# Side-chain replacements in a minibinder against Pkn1

The target is the serine/threonine-protein kinase Pkn1 from Betaproteobacteria, possibly just one domain of it. The site is built mostly from loops, which present aromatic side chains alongside charged and polar ones. Every structure here is a computed prediction, as is every judgment about binding; nothing is measured.

Target sequence: MSAVFDLADWQRRGPDPFPPLWASAWGDDRYGVWADLRVATEVQRLRWIEPGTFLMGDESQPERQVPTTIASGFWLADSACTQALWQAVMGSNPSHFSERNSKQPGSPQHPVEQVSWNDVVLPPEGFLVRLQAFTAGAVAGLPSEAEWEYACRAGTQTAYSFGDTVTGEEVNYWSDKGARMMTVAVRSLLANPWGLYEMHGNVWEWCADASGGGGGVAGRALRGGSWTYDARSARSAYRLAYAPVHAFQLDGFRFALRSTSPAGATEWPAPRSGVALAAGRGQG

Starting binder, 68 residues: MTHEELIDRYLDALEARLSEAKYIEENGQAGPEFASVEEVEEAIDRIKKGEPETNDELLEVVKEVLTR

This is the structural model for those sequences.
Amino acid sequence: MSAVFDLADWQRRGPDPFPPLWASAWGDDRYGVWADLRVATEVQRLRWIEPGTFLMGDESQPERQVPTTIASGFWLADSACTQALWQAVMGSNPSHFSERNSKQPGSPQHPVEQVSWNDVVLPPEGFLVRLQAFTAGAVAGLPSEAEWEYACRAGTQTAYSFGDTVTGEEVNYWSDKGARMMTVAVRSLLANPWGLYEMHGNVWEWCADASGGGGGVAGRALRGGSWTYDARSARSAYRLAYAPVHAFQLDGFRFALRSTSPAGATEWPAPRSGVALAAGRGQG
Amino acid sequence: MTHEELIDRYLDALEARLSEAKYIEENGQAGPEFASVEEVEEAIDRIKKGEPETNDELLEVVKEVLTR
């Protein structure tokens, strides 16, 4: 006999509503609860990130780590935003490693890059503003630095979610041998324990937070390292910041969705998996 | 990979790091854990002048910058 389902525990840590209103499909697997966002023909899988507490900061300096609470769960994209998804929302593709790159072509499933924090966030034309049309019952945003690190660690306190060291088989970073010298398509490498792909390496990922620079220059946080940086920059705790106007071929992002529905919206027992039927499909 | 193809790829990677190195220095964040603008520009210049004649020599020039 399987363990009894604990409704109180789910109501504390699980998504509510479930399935989320925006989901085209949903379920659970060995990584946990997932739901898919459809934008035209493009599908982005998101992972439910449960609320929790972790030690934030450089694990090699434990006296400087800060107990940090993620008070509410949220949905986090399981990959960096792809060029295809960006193009579906924005109508253009700014990326360096696109199909148009005659020397080192990428694919529509490579991360979008050469996007500034402003291009992603700011009204009226930012990606997240336009994405909102597809996210019924939720608000689209960037993760905070704390949320990003929490998800990247996926319950670990090692330098990487994979352990204290990594190889190029696990992470797209600059190494003396075997460097890929470009981005890889999303979901190409090993996921972390929570089913999140390429949070170590590939592209730097914008976070929501302002990061105060010396001399009064405000930056926005970046996390995760990139294909041109060595393994040190790909550590869970490594922090960088750039001015929000910069759009380098090193920088991409992943988005989060946060429910706006009242607590207790899920009717129990909830469907464990499913596919939403499109309005009007099957009438003709 | 040919020597010429590798040059193209390494220069592309160095140009990406040059843009970032400039940002780091403009904001007072320079330090031994980051390649300086001068170091990145010097690596680019050496490669464009043809100083590394082999792929191994190319790697030695590039890794001084990209492994930081």

The binder lays helix 1 across the site, from target Met181 to His246, while helix 3 rests against target Trp174 and Asp176. Each mutant is made from, and compared with, the working design, meaning the best one so far.

## R17N

Binder Arg17, in helix 1, hydrogen-bonds to the backbone of target Thr228 and lies against Thr228 and Tyr229. With asparagine here, the mutant is a poorer predicted binder. It has no reliable placement on the target, so we can only infer that the shorter side chain fails to reach that backbone.

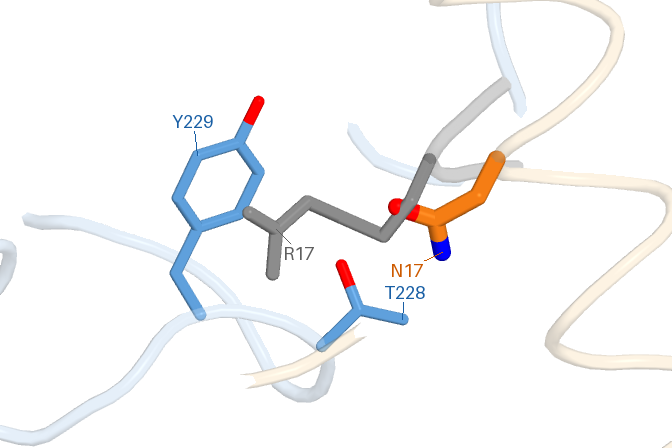
R17N, with the old side chain in gray, the new one in orange, and target Thr228 and Tyr229 in blue. In every panel, a dashed line is a polar contact in that particular model; the description keeps to bonds found in a majority of the models.

## A13L, S19R and L59F

In helix 1, binder Ala13 touches target Trp227 and Ser19 touches target Phe248; in helix 3, Leu59 meets target Asp176. Enlarging all three makes binding far less likely, by the model, and leaves the pose uncertain. Crowding at Trp227 is plausible, but the replacements cannot be judged separately.

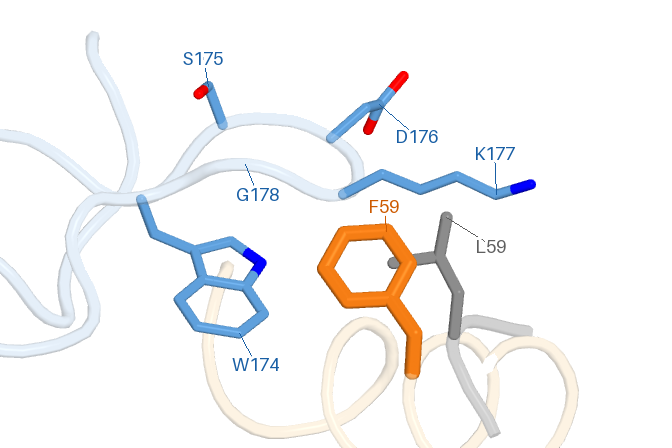
L59F beside the target stretch from Trp174 to Gly178.

## D8A, R17K and E33K

Binder Asp8 forms a salt bridge from helix 1 to target Lys103, Arg17 holds the target's Thr228 backbone, and the binder's loop residue Glu33 has no consistent partner. This mutant is a far poorer predicted binder, without a dependable pose. Alanine cannot make the salt bridge and lysine offers fewer hydrogen-bond donors than arginine, so either might contribute.

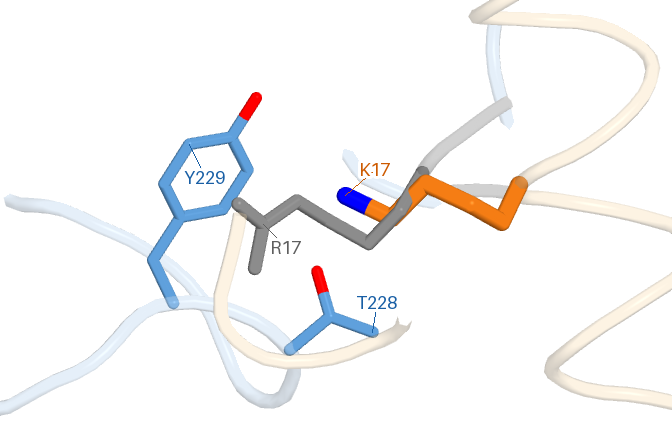
R17K with target Thr228 and Tyr229.

## R17E

This replacement reverses the charge of binder Arg17, next to target Thr228 and Tyr229. By the model, the mutant is much less likely to bind. No trustworthy complex emerges, but a charged glutamate cannot donate a hydrogen bond to a backbone carbonyl, which may be part of the cost.

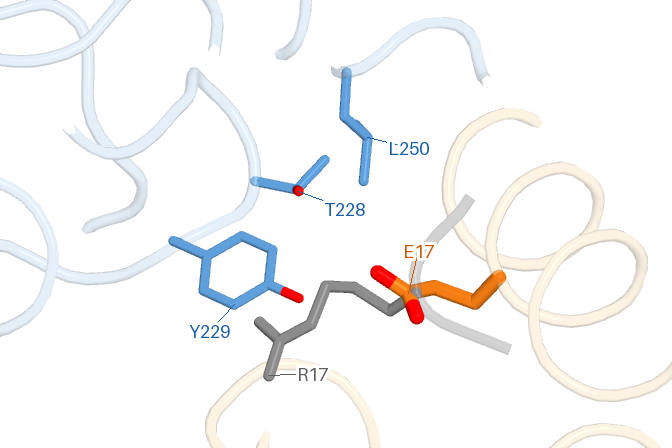
R17E near target Thr228, Tyr229 and Leu250.

## E20L, L66Y and T67I

Binder Glu20, in helix 1, hydrogen-bonds to target Tyr229 and Tyr242. In helix 3, Leu66 leans on target Trp174, while Thr67 only grazes the surface. The result is a much poorer predicted binder whose position is unresolved. Leucine at 20 cannot hydrogen-bond to the tyrosines, though the other replacements may share the blame.

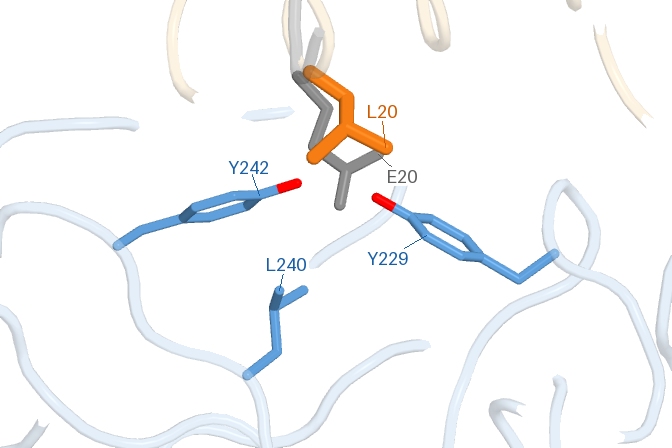
E20L among target Tyr229, Leu240 and Tyr242.

## Y10K

Binder Tyr10, in helix 1, sets its ring against target Trp174 and Met181. Lysine makes the design far less likely to bind, by the model. There is no firm pose to inspect, but a flexible, charged chain probably suits these nonpolar neighbors badly. The starting sequence remains the working design.

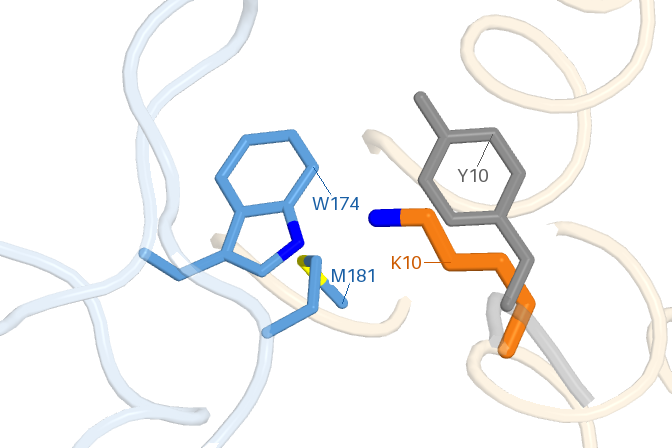
Y10K beside target Trp174 and Met181.

## D12N

Binder Asp12, in helix 1, touches and hydrogen-bonds to target His96. Exchanging its carboxylate for an amide gives a far better predicted binder, which becomes the working design.

Asn12 keeps the His96 bond and adds one to target Gln249. The likely reason is that asparagine both donates and accepts hydrogen bonds in nearly the same space as aspartate. Distant contacts shift too: binder Lys63 loses its salt bridge to target Asp176, binder Thr67 gains a hydrogen bond to that residue, and binder Glu20 now sits near the like charge of target Asp251.

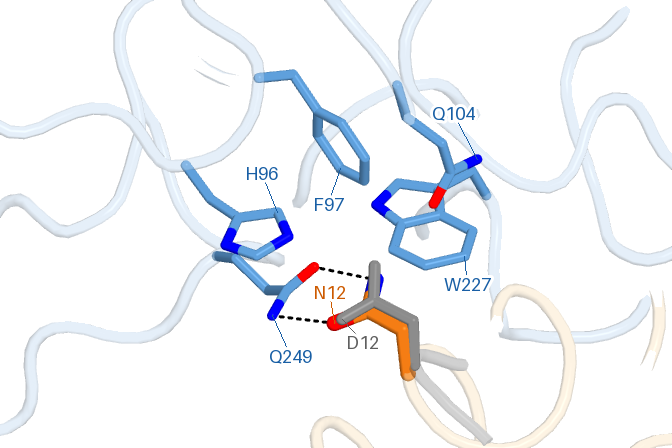
D12N with target His96, Phe97, Gln104, Trp227 and Gln249.

## D8E, N12D and E20Q

Binder Asp8 pairs with target Lys103, Asn12 links target His96 and Gln249, and Glu20 bonds to target Tyr229 and Tyr242. With all three replaced, the model rates binding far less likely. Glu8 keeps the salt bridge and Gln20 keeps both tyrosine bonds, but Asp12 loses Gln249. Since that undoes the previous gain, the reversion is the leading suspect.

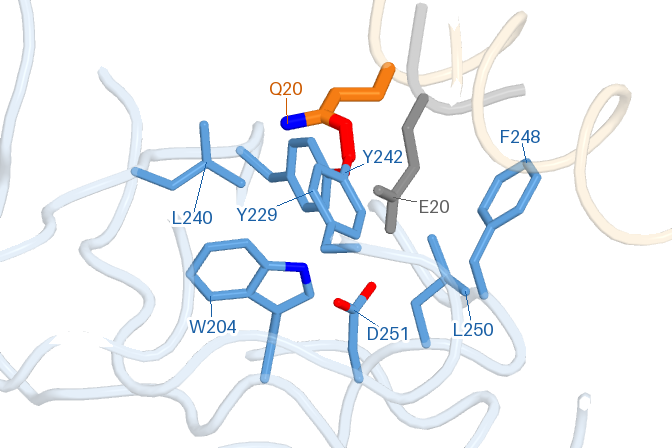
E20Q amid target residues including Tyr229, Tyr242 and Asp251.

## D8L, R17Q and L59F

These replacements alter binder Asp8 at target Lys103, Arg17 at target Thr228 and Tyr229, and Leu59 at target Asp176 and Lys177. The mutant is a far poorer predicted binder. Leu8 gives up the salt bridge, Gln17 retains the backbone bond without the packing, and Phe59 finds the same partners as leucine. The losses at 8 and 17 may add up.

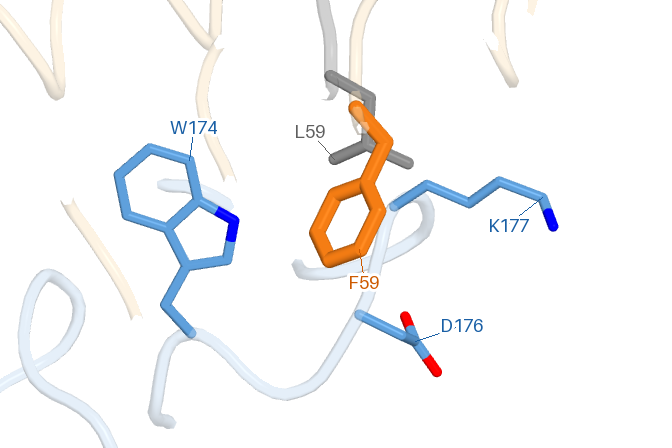
L59F with target Trp174, Asp176 and Lys177.

## S19K, L59Y and K63N

Binder Ser19 touches target Phe248; on helix 3, Leu59 rests on target Asp176 and Lys177, and Lys63 on Asp176. Together the replacements yield a better predicted binder, and all three are carried forward.

Lys19 stays on Phe248. Tyr59 keeps leucine's partners and also reaches target Trp174, to which Asn63 now hydrogen-bonds. Engaging that tryptophan through both packing and a polar bond may outweigh a few contacts lost elsewhere, although no single replacement can take the credit.

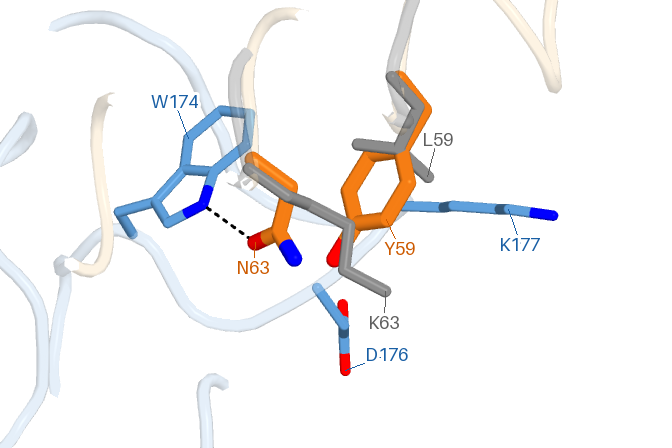
L59Y and K63N against target Trp174, Asp176 and Lys177.

## Y23Q

Binder Tyr23, late in helix 1, contacts target Tyr242, Ala243 and His246 and hydrogen-bonds to the Ala243 backbone. The glutamine mutant is about as likely to bind, by the model, so tyrosine stays. Gln23 bonds to His246 and lies against it and target Phe248, apparently trading one set of contacts for a comparable one.

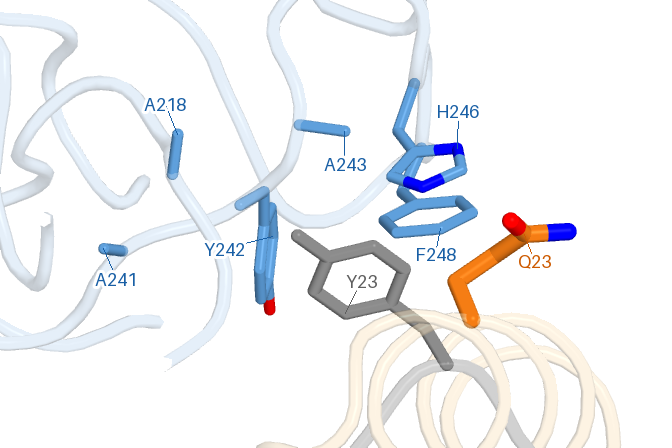
Y23Q near target Tyr242, Ala243, His246 and Phe248.

## R17Q, E20R and T67I

Binder Arg17 bonds to target Thr228, Glu20 to target Tyr229 and Tyr242, and Thr67 makes a backbone hydrogen bond with target Arg232. This mutant is a comparable predicted binder and is not adopted.

Gln17 keeps the Thr228 backbone bond and adds one to its side chain. Arg20 loses the tyrosine bonds but forms a salt bridge with target Asp251, and Ile67 meets target Trp174. Turning a repulsion into an attraction at position 20 may offset the losses.

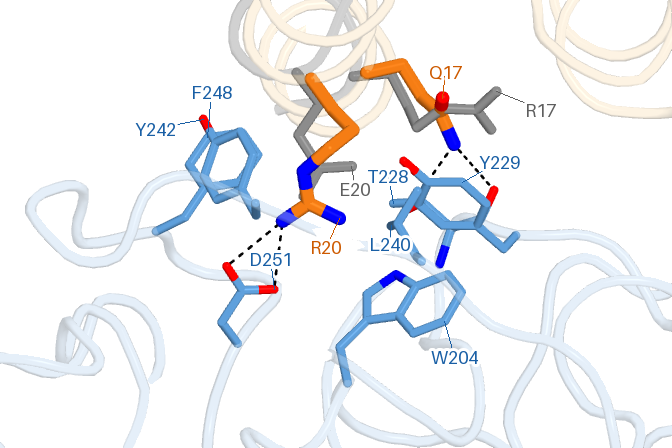
E20R and R17Q with target residues including Thr228, Tyr229, Tyr242 and Asp251.

## I24F

Binder Ile24, toward the end of helix 1, makes no sustained contact with the target. With phenylalanine, binding is more likely by the model, and the replacement joins the working design. Phe24 reaches Leu240 and Tyr242 on a target strand, while binder Glu20 slips off target Leu250. The larger ring probably covers nonpolar surface that lies beyond isoleucine's reach.

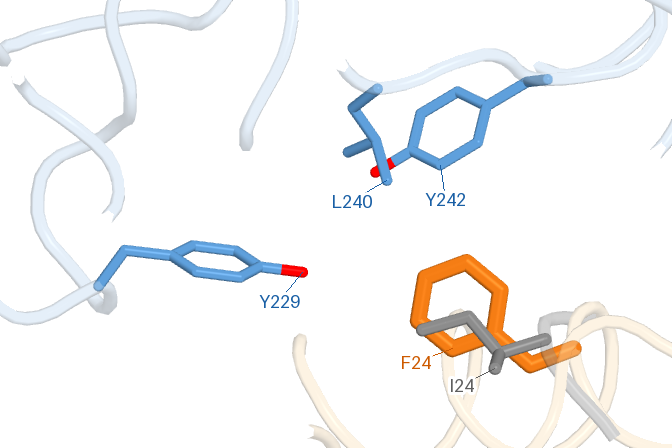
I24F beside target Tyr229, Leu240 and Tyr242.

## A13D

The methyl group of binder Ala13 sits against target Trp227. Aspartate produces a far poorer predicted binder, which the model cannot place with any certainty. The spot presumably has little room, and burying a carboxylate against an indole would cost the charge its surrounding water.

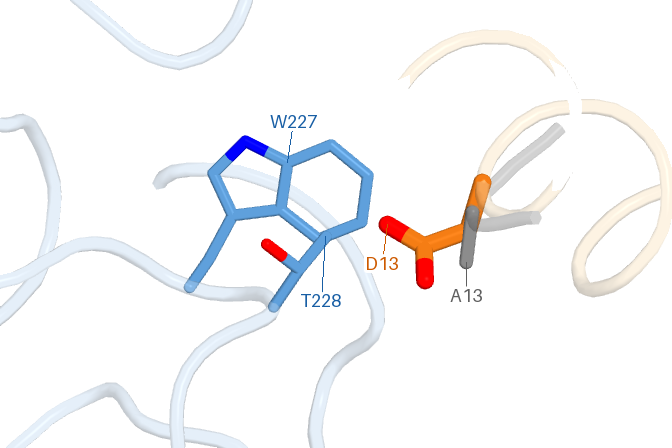
A13D laid onto the earlier design's pose, with target Trp227 and Thr228.

## A13F, N63A and L66Y

Binder Ala13 touches target Trp227, while Asn63 and Leu66 both engage target Trp174. The mutant is less likely to bind, by the model.

Both new rings find partners: Phe13 contacts target Trp174, Trp227 and Thr228, and Tyr66 adds target Tyr229 and a bond to the Asp230 backbone. However, Ala63 loses its hold, binder Ala16 leaves target Leu250, and binder Arg17 no longer nestles against Thr228. The added bulk may disturb its neighbors, though the missing bond at 63 could matter as much.

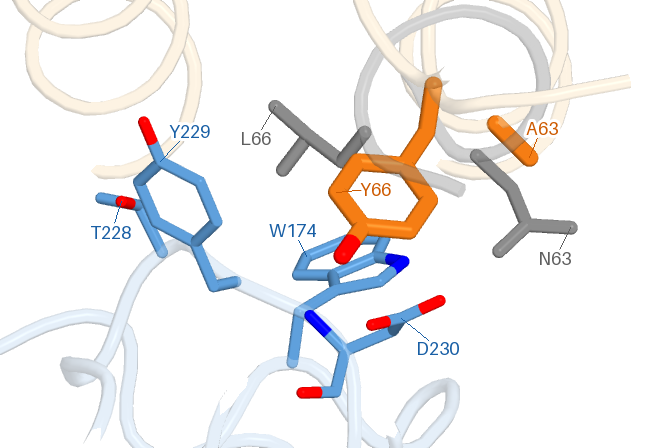
L66Y and N63A with target Trp174, Thr228, Tyr229 and Asp230.

## R9V

Binder Arg9, in helix 1, lies against target Gln104 and Met181. The valine mutant is neither a better nor a poorer predicted binder, and arginine is retained. Val9 touches the same residues, suggesting that packing matters more here than charge.

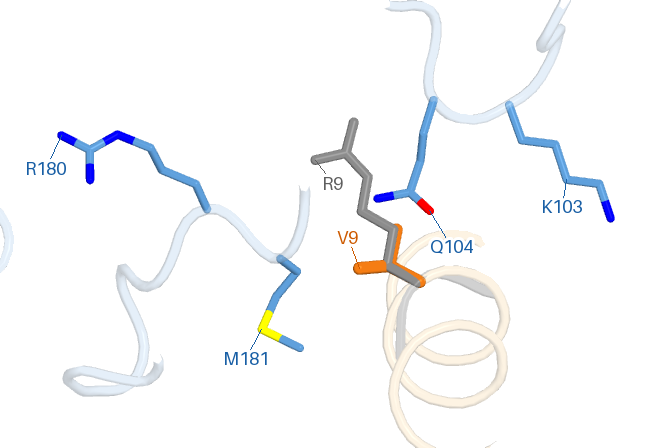
R9V near target Lys103, Gln104, Arg180 and Met181.

## T67S

Binder Thr67, at the end of helix 3, has a backbone hydrogen bond with target Arg232. Serine leaves the modelled likelihood of binding about the same, so the working design stands. Ser67 loses that bond and only brushes target Trp174 and Asp230, which suggests that this position contributes little.

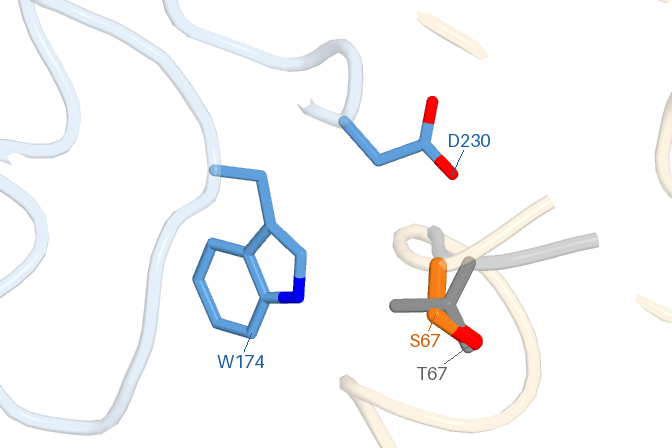
T67S with target Trp174 and Asp230.

## The design with D12N, S19K, I24F, L59Y and K63N

The best design overall carries these five replacements. It is a far better predicted binder than the start, and its interface is modelled with confidence.

Final sequence: MTHEELIDRYLNALEARLKEAKYFEENGQAGPEFASVEEVEEAIDRIKKGEPETNDELYEVVNEVLTR

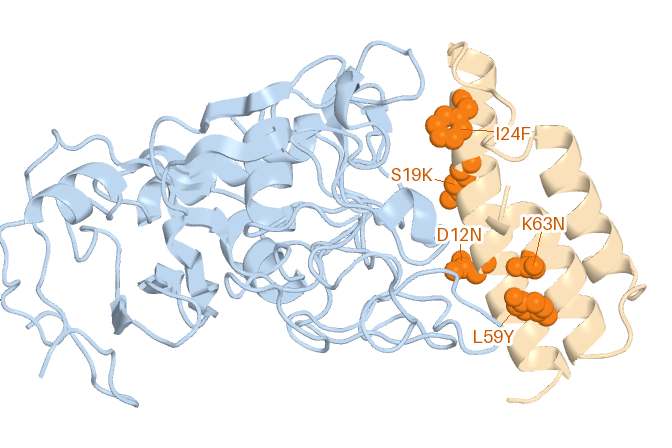
The whole final complex, with the target in pale blue, the binder in pale orange, and side chains that differ from the start as orange spheres.

## What this target wants from a binder

Along binder helix 1, the predictions most clearly favor asparagine at 12, linking target His96 and Gln249, and an aromatic ring at 24, covering target Leu240 and Tyr242. They also favor keeping tyrosine at 10 against target Trp174 and Met181, a small nonpolar residue at 13 against target Trp227, and a long hydrogen-bond donor at 17 for the target's Thr228 backbone. Arginine serves there, and glutamine is tolerated in one combination. On helix 3, they favor Tyr59 and Asn63 around target Trp174, a gain seen only together with binder Lys19.

Binder positions 9, 23 and 67 accept the alternatives tried singly. Position 20 seems to suit a polar side chain that engages either the target's tyrosines or its Asp251. The predictions disfavor lysine at 10, asparagine at 17, and acidic residues at 12, 13 or 17. Bulk at 13 and loss of the salt bridge at 8 also look unfavorable, though that evidence comes only from combined replacements.